# Mutating a minibinder against an RNase A-like domain

The starting design is a helical minibinder of 73 residues that rests its second and third helices against an RNase A-like domain-containing protein from Obesumbacterium proteus. Every structure and outcome described here is computed rather than measured.

Target sequence: MFTLKSALISRRIINLAVFSSGIFISSMSWAVNTGPVCNNVNSPAFNATTWLQAQENVGGHTIACHIGKSDGWLQTRTATGQVSCPRVPTATTWSDAQSMWNSIRQDVIAFCAATDAGPRVSRTITLPGQATSVVGRGYSSTAPVGTFNVNGNQRAVLVYQQTGSDWFMLTTYPRQ

Starting design: NVPPFLQRLMNRNDELFGAYVDLPDTIREAEDAASGRSPDGDNSPSTQRRKRRAAMRARREFLAMLAVAIADQ

In silico complex, binder last:
């Protein structure tokens, strides 16, 4: 016998219904972002190339399209596209993996401490470096046509993609 | 929301997606400066012109990327 228990069972059923519709299993808030994008981002052992490869392994395009590309490669991308890299009117590249990481690390670390609804979060950030440093290059097929630098205080695009419950960097590239 | 054809193009073109998301931010920055609401307090006429030009550039960049993506479909 447990009349009080019967009333509590009814309230639990109601709470489960509300719980299922609004806040699922007691920890129903969006979980802190996790996955390959967050691998070792606060570790002194962090390695930008290893981090990038982890993103690429699960669908990222940053290595394929935006790391260490020559001016000629960029120009060809604007004319015909490249393997795995659709044609675009303006193509850019980070100078190298470390220049990329130095530029985006603050945003990635903040992302890994945040929560977001998927399946994709994109943003343009202002870079924390100096106007005198060069972090990347580009080629524009539209006026003004030609090559250009991306400086350390300019901008970058970061595209975070969810697969399952995990996040990875789908792409990141510098821009003016 | 986003039209299905645009969503399909953006799923295949990360740069188009990035340009699409950039537009609202640059427009909002230009509107804030024009309305005296810049976060750094700088609403000078030169800042307003700079941010208006940035918003127009972002729109042109998105439209150029969209045109290329449609042509390559």
């Amino acid at each position: 016998m447990f009349t009080l228990k019967s009333a509590l069972i009814s309230r639990r059923i109601i709470n489960l219904a509300v719980f299922s519709s609004g806040i699922f299993i007691s920890s129903m808030s969006w979980a802190v972002n996790t996955g390959p994008v967050c691998n070792n981002v606060n570790s002194p052992a962090f390695n930008a190339t290893t981090w990038l490869q982890a993103q690429e392994n699960v669908g990222g395009h940053t290595i394929a399209c935006h790391i260490g590309k020559s001016d000629g490669w960029l120009q060809t991308r604007t004319a015909t596209g490249q393997v795995s890299c659709p044609r675009v009117p303006t193509a850019t590249t980070w100078s190298d993996a470390q220049s990329m990481w130095n530029s985006i690390r603050q945003d990635v670390i903040a992302f890994c401490a945040a929560t977001d609804a998927g399946p994709r979060v994109s943003r343009t950030i202002t870079l924390p470096g100096q106007a005198t440093s060069v972090v990347g290059r580009g080629y524009s097929s539209t006026a003004p046509v030609g090559t250009f630098n991306v400086n350390g205080n300019q901008r970058a695009v970061l595209v975070y993609q969810q697969t399952g419950s995990d996040w990875f960097m789908l792409t990141t590239y510098p821009r003016q | 929301n986003v039209p299905p054809f645009l969503q399909r193009l953006m799923n295949r073109n990360d740069e188009l997606f990035g340009a699409y998301v950039d537009l609202p931010d640059t427009i909002r920055e230009a509107e804030d400066a024009a309305s005296g609401r810049s976060p750094d307090g700088d609403n000078s006429p030169s800042t307003q012109r700079r941010k208006r030009r940035a918003a127009m550039r972002a729109r042109r960049e998105f439209l150029a990327m969209l045109a290329v993506a449609i042509a390559d479909q």

On binder helix 2, Asp14, Glu15 and Asp22 reach target histidines and arginines, while Phe17 and Val21 lie against the target's strands. Helix 3 runs along the target loop containing Arg87 and Pro89. Each trial mutates the current lead, the best binder so far.

## 1. Asp14Pro

Binder Asp14 hydrogen-bonds to target His61 and rests against Leu170 and Thr171. With proline there, the variant underperforms the starting design in silico and is dropped. Proline touches target His61 and Thr171 but cannot supply the hydrogen bond, and it may also distort helix 2.

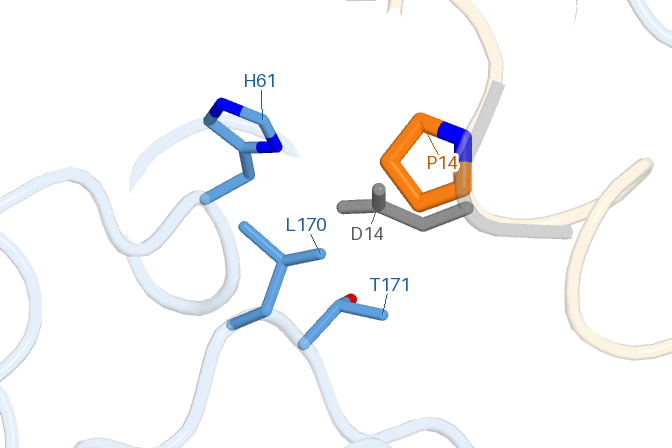
Asp14Pro, with the old side chain in gray, the new one in orange, and target His61, Leu170 and Thr171 in blue. Throughout, dashed lines are the polar contacts of just the one model drawn; some don't hold up in repeat predictions, and the text doesn't count them.

## 2. Glu15Asp+Met65Tyr

Binder Glu15 hydrogen-bonds to target His66, forms a salt bridge with Arg77 and touches Tyr173. On helix 3, Met65 meets target Pro89. Computed binding goes down, and neither mutation is kept.

The shorter Asp15 holds target Arg77 and touches Val88 and Tyr173, but loses His66. Tyr65 spreads over target Val88, Pro89 and Thr90, hydrogen-bonding to the Thr90 backbone. The lost histidine bond may outweigh these gains, though either mutation could be responsible.

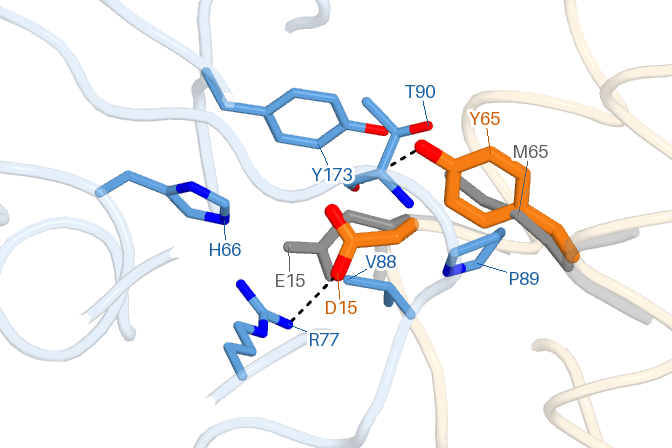
Glu15Asp+Met65Tyr with target His66, Arg77, Val88, Pro89, Thr90 and Tyr173.

## 3. Met10Leu+Asp72Val

The backbone of Met10, in binder helix 1, hydrogen-bonds to target Arg120, while Asp72, at the end of helix 3, forms a salt bridge with target Arg87. The pair is predicted to be very harmful and is discarded. No reliable bound arrangement emerges. Removing the charge beside the arginine is a plausible cause, but Leu10 may contribute.

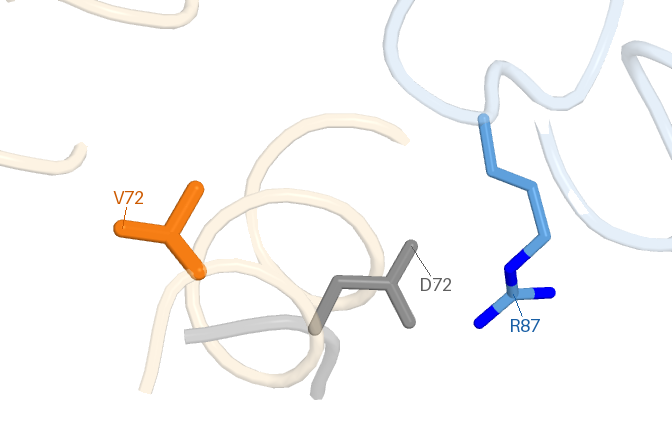
Asp72Val beside target Arg87, overlaid on the earlier pose.

## 4. Val68Glu

Val68, on binder helix 3, nestles against target Arg87 and Pro89. The glutamate variant scores far below the current lead, so valine stays. The binder's placement becomes uncertain. Despite the nearby arginine, this spot probably needs nonpolar packing and would shield a charge from water.

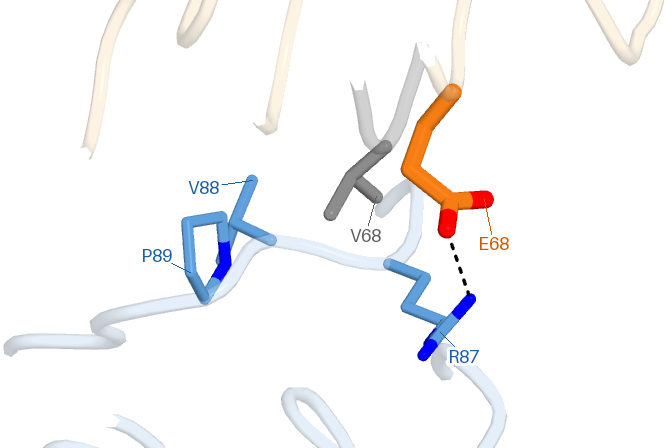
Val68Glu with target Arg87, Val88 and Pro89.

## 5. Glu61Ala

Binder Glu61 reaches from helix 3 to form a salt bridge with target Arg175. Trimming it to alanine is predicted to destabilize the complex severely, and glutamate is retained. The prediction offers no trustworthy pose, but as a lone mutation this suggests that the charge pair is an anchor.

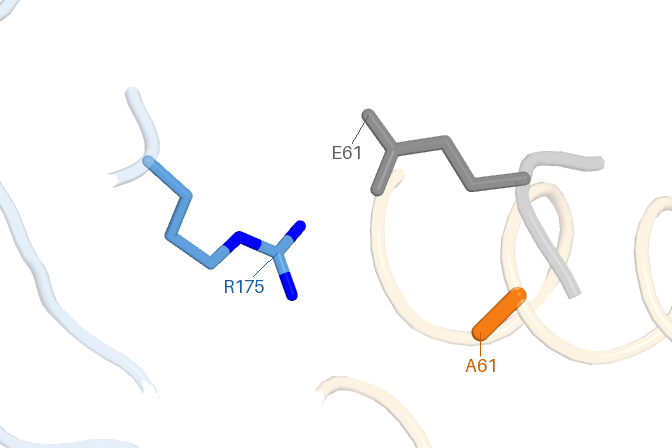
Glu61Ala near target Arg175, superimposed on the earlier pose.

## 6. Gly18Ile+Asp22Ser

On binder helix 2, Gly18 grazes target Ser122 and Val157, while Asp22 hydrogen-bonds to target Thr124 and pairs with Arg175. Computed binding falls sharply, and the pair is rejected. The variant cannot be placed with confidence. Isoleucine may be too bulky where the helix runs close to the target, although the loss of the acid could also matter.

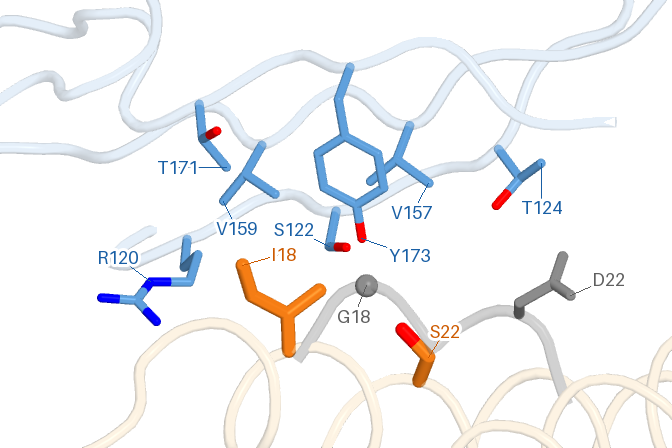
Gly18Ile+Asp22Ser among target residues including Ser122, Thr124, Val157 and Tyr173.

## 7. Phe17Tyr

Binder Phe17 lies across target Arg120, Ser122 and Val159. Adding a hydroxyl is predicted to be harmless but brings no clear gain, so phenylalanine remains. Tyrosine touches the same three residues, suggesting that the shared ring does the work. Elsewhere, binder Asp22 gains a salt bridge to target Arg155, and binder Met10 loses its bond to target Arg120.

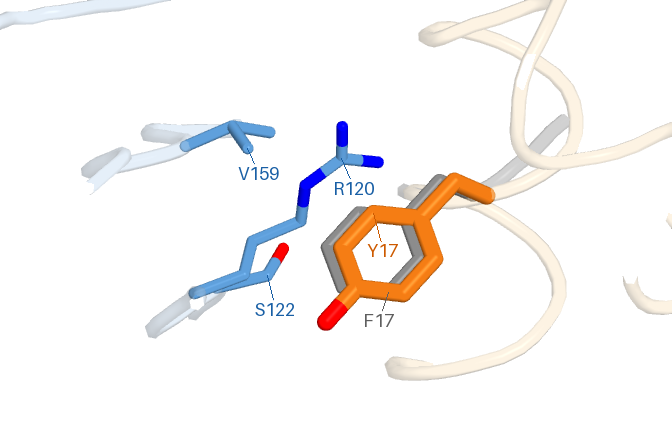
Phe17Tyr against target Arg120, Ser122 and Val159.

## 8. Met65Ile

Binder Met65 offers a long, flexible side chain to target Pro89. The isoleucine variant outperforms the starting design in silico and becomes the current lead.

Ile65 meets the same proline, and its stiffer, branched side chain may give up less freedom in doing so. The bonds from binder Met10 to target Arg120 and from binder Asp22 to target Arg175 disappear, so neither seems essential.

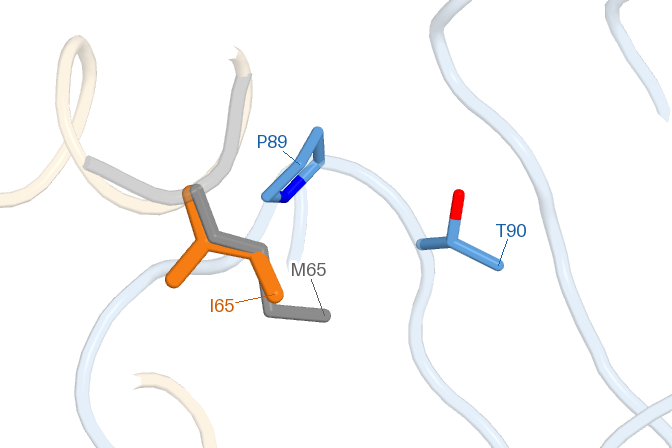
Met65Ile beside target Pro89 and Thr90.

## 9. Asp14Arg+Glu61Leu

Two binder acids change: Asp14, which hydrogen-bonds to target His61, and Glu61, which pairs with target Arg175. The variant scores far below the current lead and is set aside. No dependable pose is found. Removing two negative charges and adding a positive one probably suits this arginine-rich surface poorly, in line with the earlier losses at both positions.

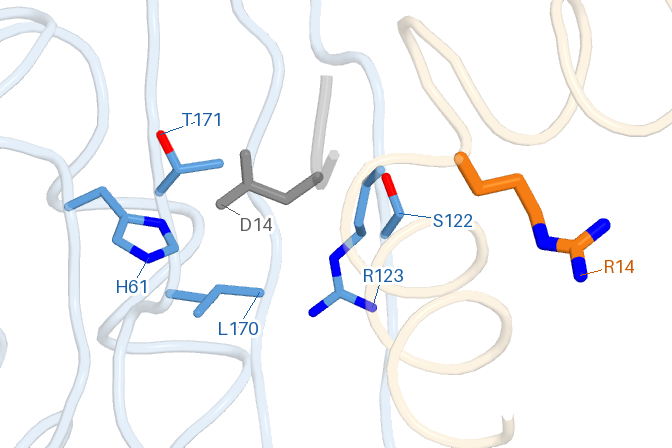
Asp14Arg overlaid on the earlier pose, near target His61, Leu170 and Thr171.

## 10. Gly18Ala

Binder Gly18, in glancing contact with target Ser122 and Val157, gains a methyl group. Computed binding goes up, and Ala18 joins Ile65 in the current lead.

Alanine brushes the same target residues plus Val159 and Tyr173. It probably fills a little space and steadies helix 2, since alanine favors helices more than glycine does. A small gap would also fit the result with isoleucine in trial 6.

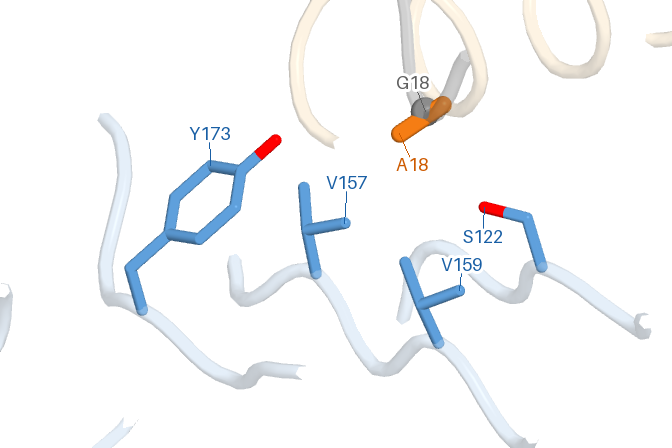
Gly18Ala with target Ser122, Val157, Val159 and Tyr173.

## 11. Glu15Leu

In the current lead, Glu15 bonds with target His66 and Arg77 and leans on Val88 and Tyr173. Leucine is predicted to be very harmful and is not adopted. It preserves the packing but loses both the hydrogen bond and the salt bridge, which points to the carboxylate as the important part of this side chain.

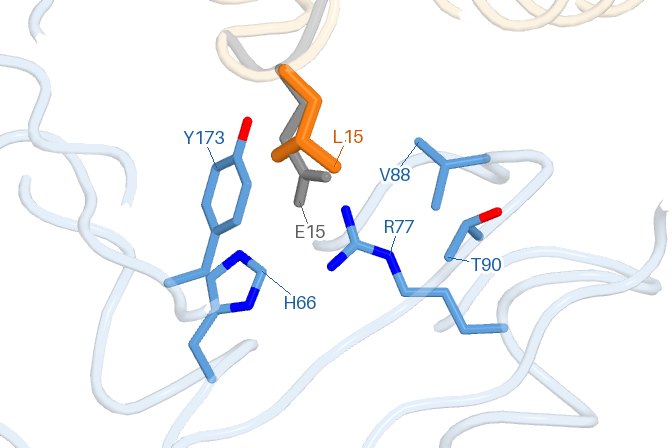
Glu15Leu with target His66, Arg77, Val88, Thr90 and Tyr173.

## 12. Phe17Glu+Ala64Leu

Binder Phe17 covers target Arg120, Ser122 and Val159, and Ala64 on helix 3 touches target Pro89. This variant greatly underperforms in silico, leaving the current lead unchanged. Its position on the target is unresolved. Exchanging a broad ring for a charge likely costs packing, though the larger residue at 64 may share the blame.

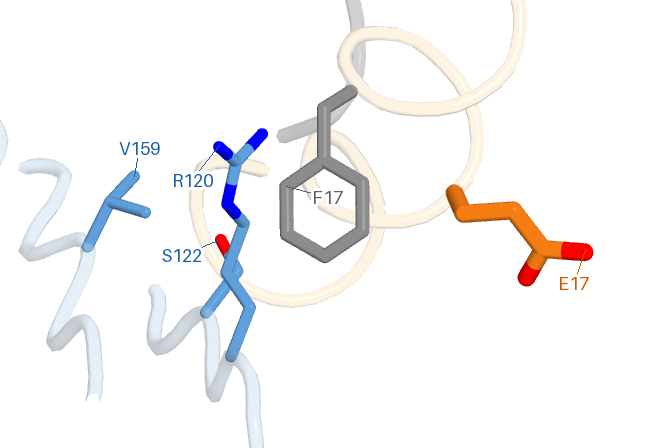
Phe17Glu laid over the earlier pose, with target Arg120, Ser122 and Val159.

## 13. Ile27Thr

Ile27, on binder helix 2, has no consistent contact with the target. With threonine, computed binding drops steeply, so isoleucine stays. Thr27 makes no lasting contact either, yet the binder shifts on the target. Direct contacts do not explain this, but isoleucine may support the binder's own fold.

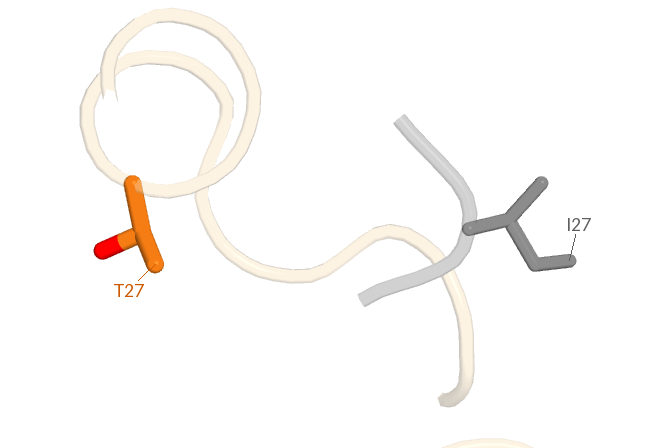
Ile27Thr, with the earlier binder superimposed on the variant's pose.

## 14. Ile65Leu

Binder Ile65, resting on target Pro89, is exchanged for its isomer. The variant scores about level with the current lead, which keeps isoleucine. Leucine reaches target Val88 as well as Pro89, and either branched nonpolar shape appears to suit this loop.

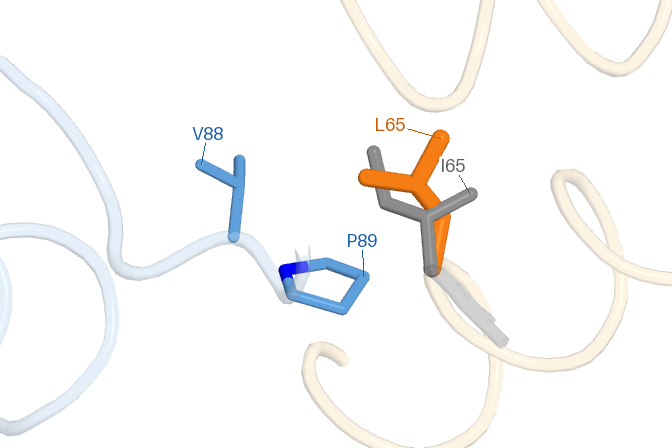
Ile65Leu next to target Val88 and Pro89.

## 15. Pro24Met+Ala64Glu

Pro24, in binder helix 2, makes no persistent target contact, while binder Ala64 touches target Pro89. Together the mutations are predicted to stabilize the complex, and both enter the current lead.

Met24 still has no regular partner on the target, and Glu64 still touches Pro89, so the contacts give no clear reason. Removing proline may relax the helix, or the extra acid may complement the target's positive surface. The trial cannot separate these effects.

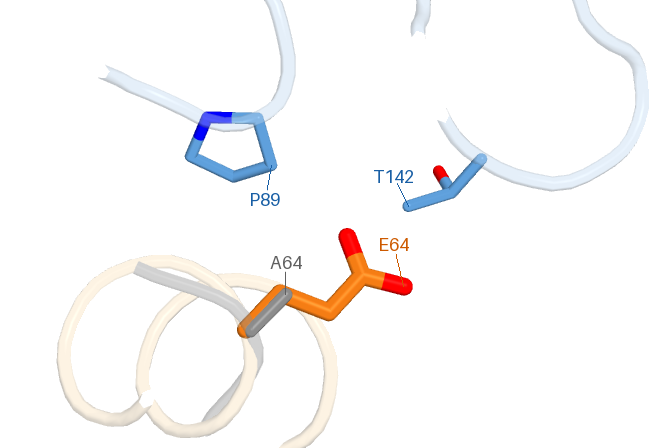
Ala64Glu with target Pro89 and Thr142.

## 16. Phe17Ile

The ring of binder Phe17, spanning target Arg120, Ser122 and Val159, gives way to a branched side chain. The variant scores far below the current lead and is dropped.

Of those three partners, Ile17 keeps only Arg120, and binder Arg57 and Glu61 both lose contact with target Arg155. Since tyrosine is tolerated here, the position seems to need the reach and flat face of an aromatic ring.

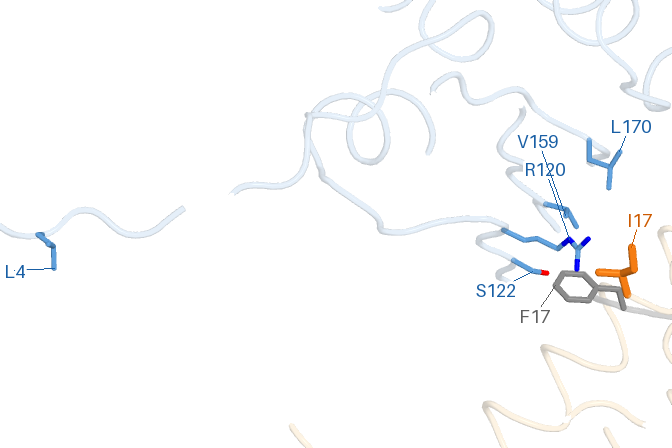
Phe17Ile among target residues including Arg120, Ser122, Val159 and Leu170.

## The final design

The best design carries Gly18Ala+Pro24Met+Ala64Glu+Met65Ile. It far outperforms the starting design in silico, and its interface is predicted with confidence.

Final sequence: NVPPFLQRLMNRNDELFAAYVDLMDTIREAEDAASGRSPDGDNSPSTQRRKRRAAMRARREFLEILAVAIADQ

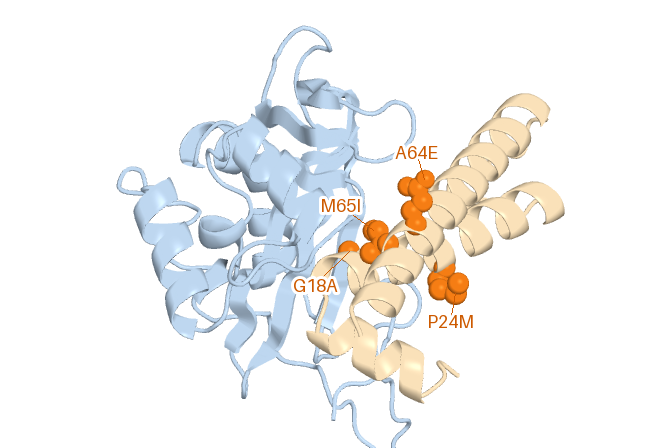
The final complex, with the target in pale blue, the binder in pale orange and the side chains that differ from the start as orange spheres.

## What this target wants from a binder

The predictions favor acids facing the target's histidines and arginines. Single mutations make the strongest case for binder Glu15, at target His66 and Arg77, and binder Glu61, which ends up bridging target Arg155 and Arg175. Binder Asp14 at target His61 and binder Asp72 at target Arg87 also look worth keeping, on less direct evidence.

For packing, the predictions favor a binder with an aromatic ring at 17, a small alanine at 18, isoleucine or leucine at 65, and valine at 68. Met24 and Glu64 are supported only as a pair.

They argue against removing the anchoring acids, placing proline at 14, losing the ring at 17 or, more tentatively, adding bulk at 18. Added charge needs careful placement, since glutamate is accommodated at 64 but strongly disfavored at 68. Binder Ile27 is also best left nonpolar, even though it makes no lasting contact with the target.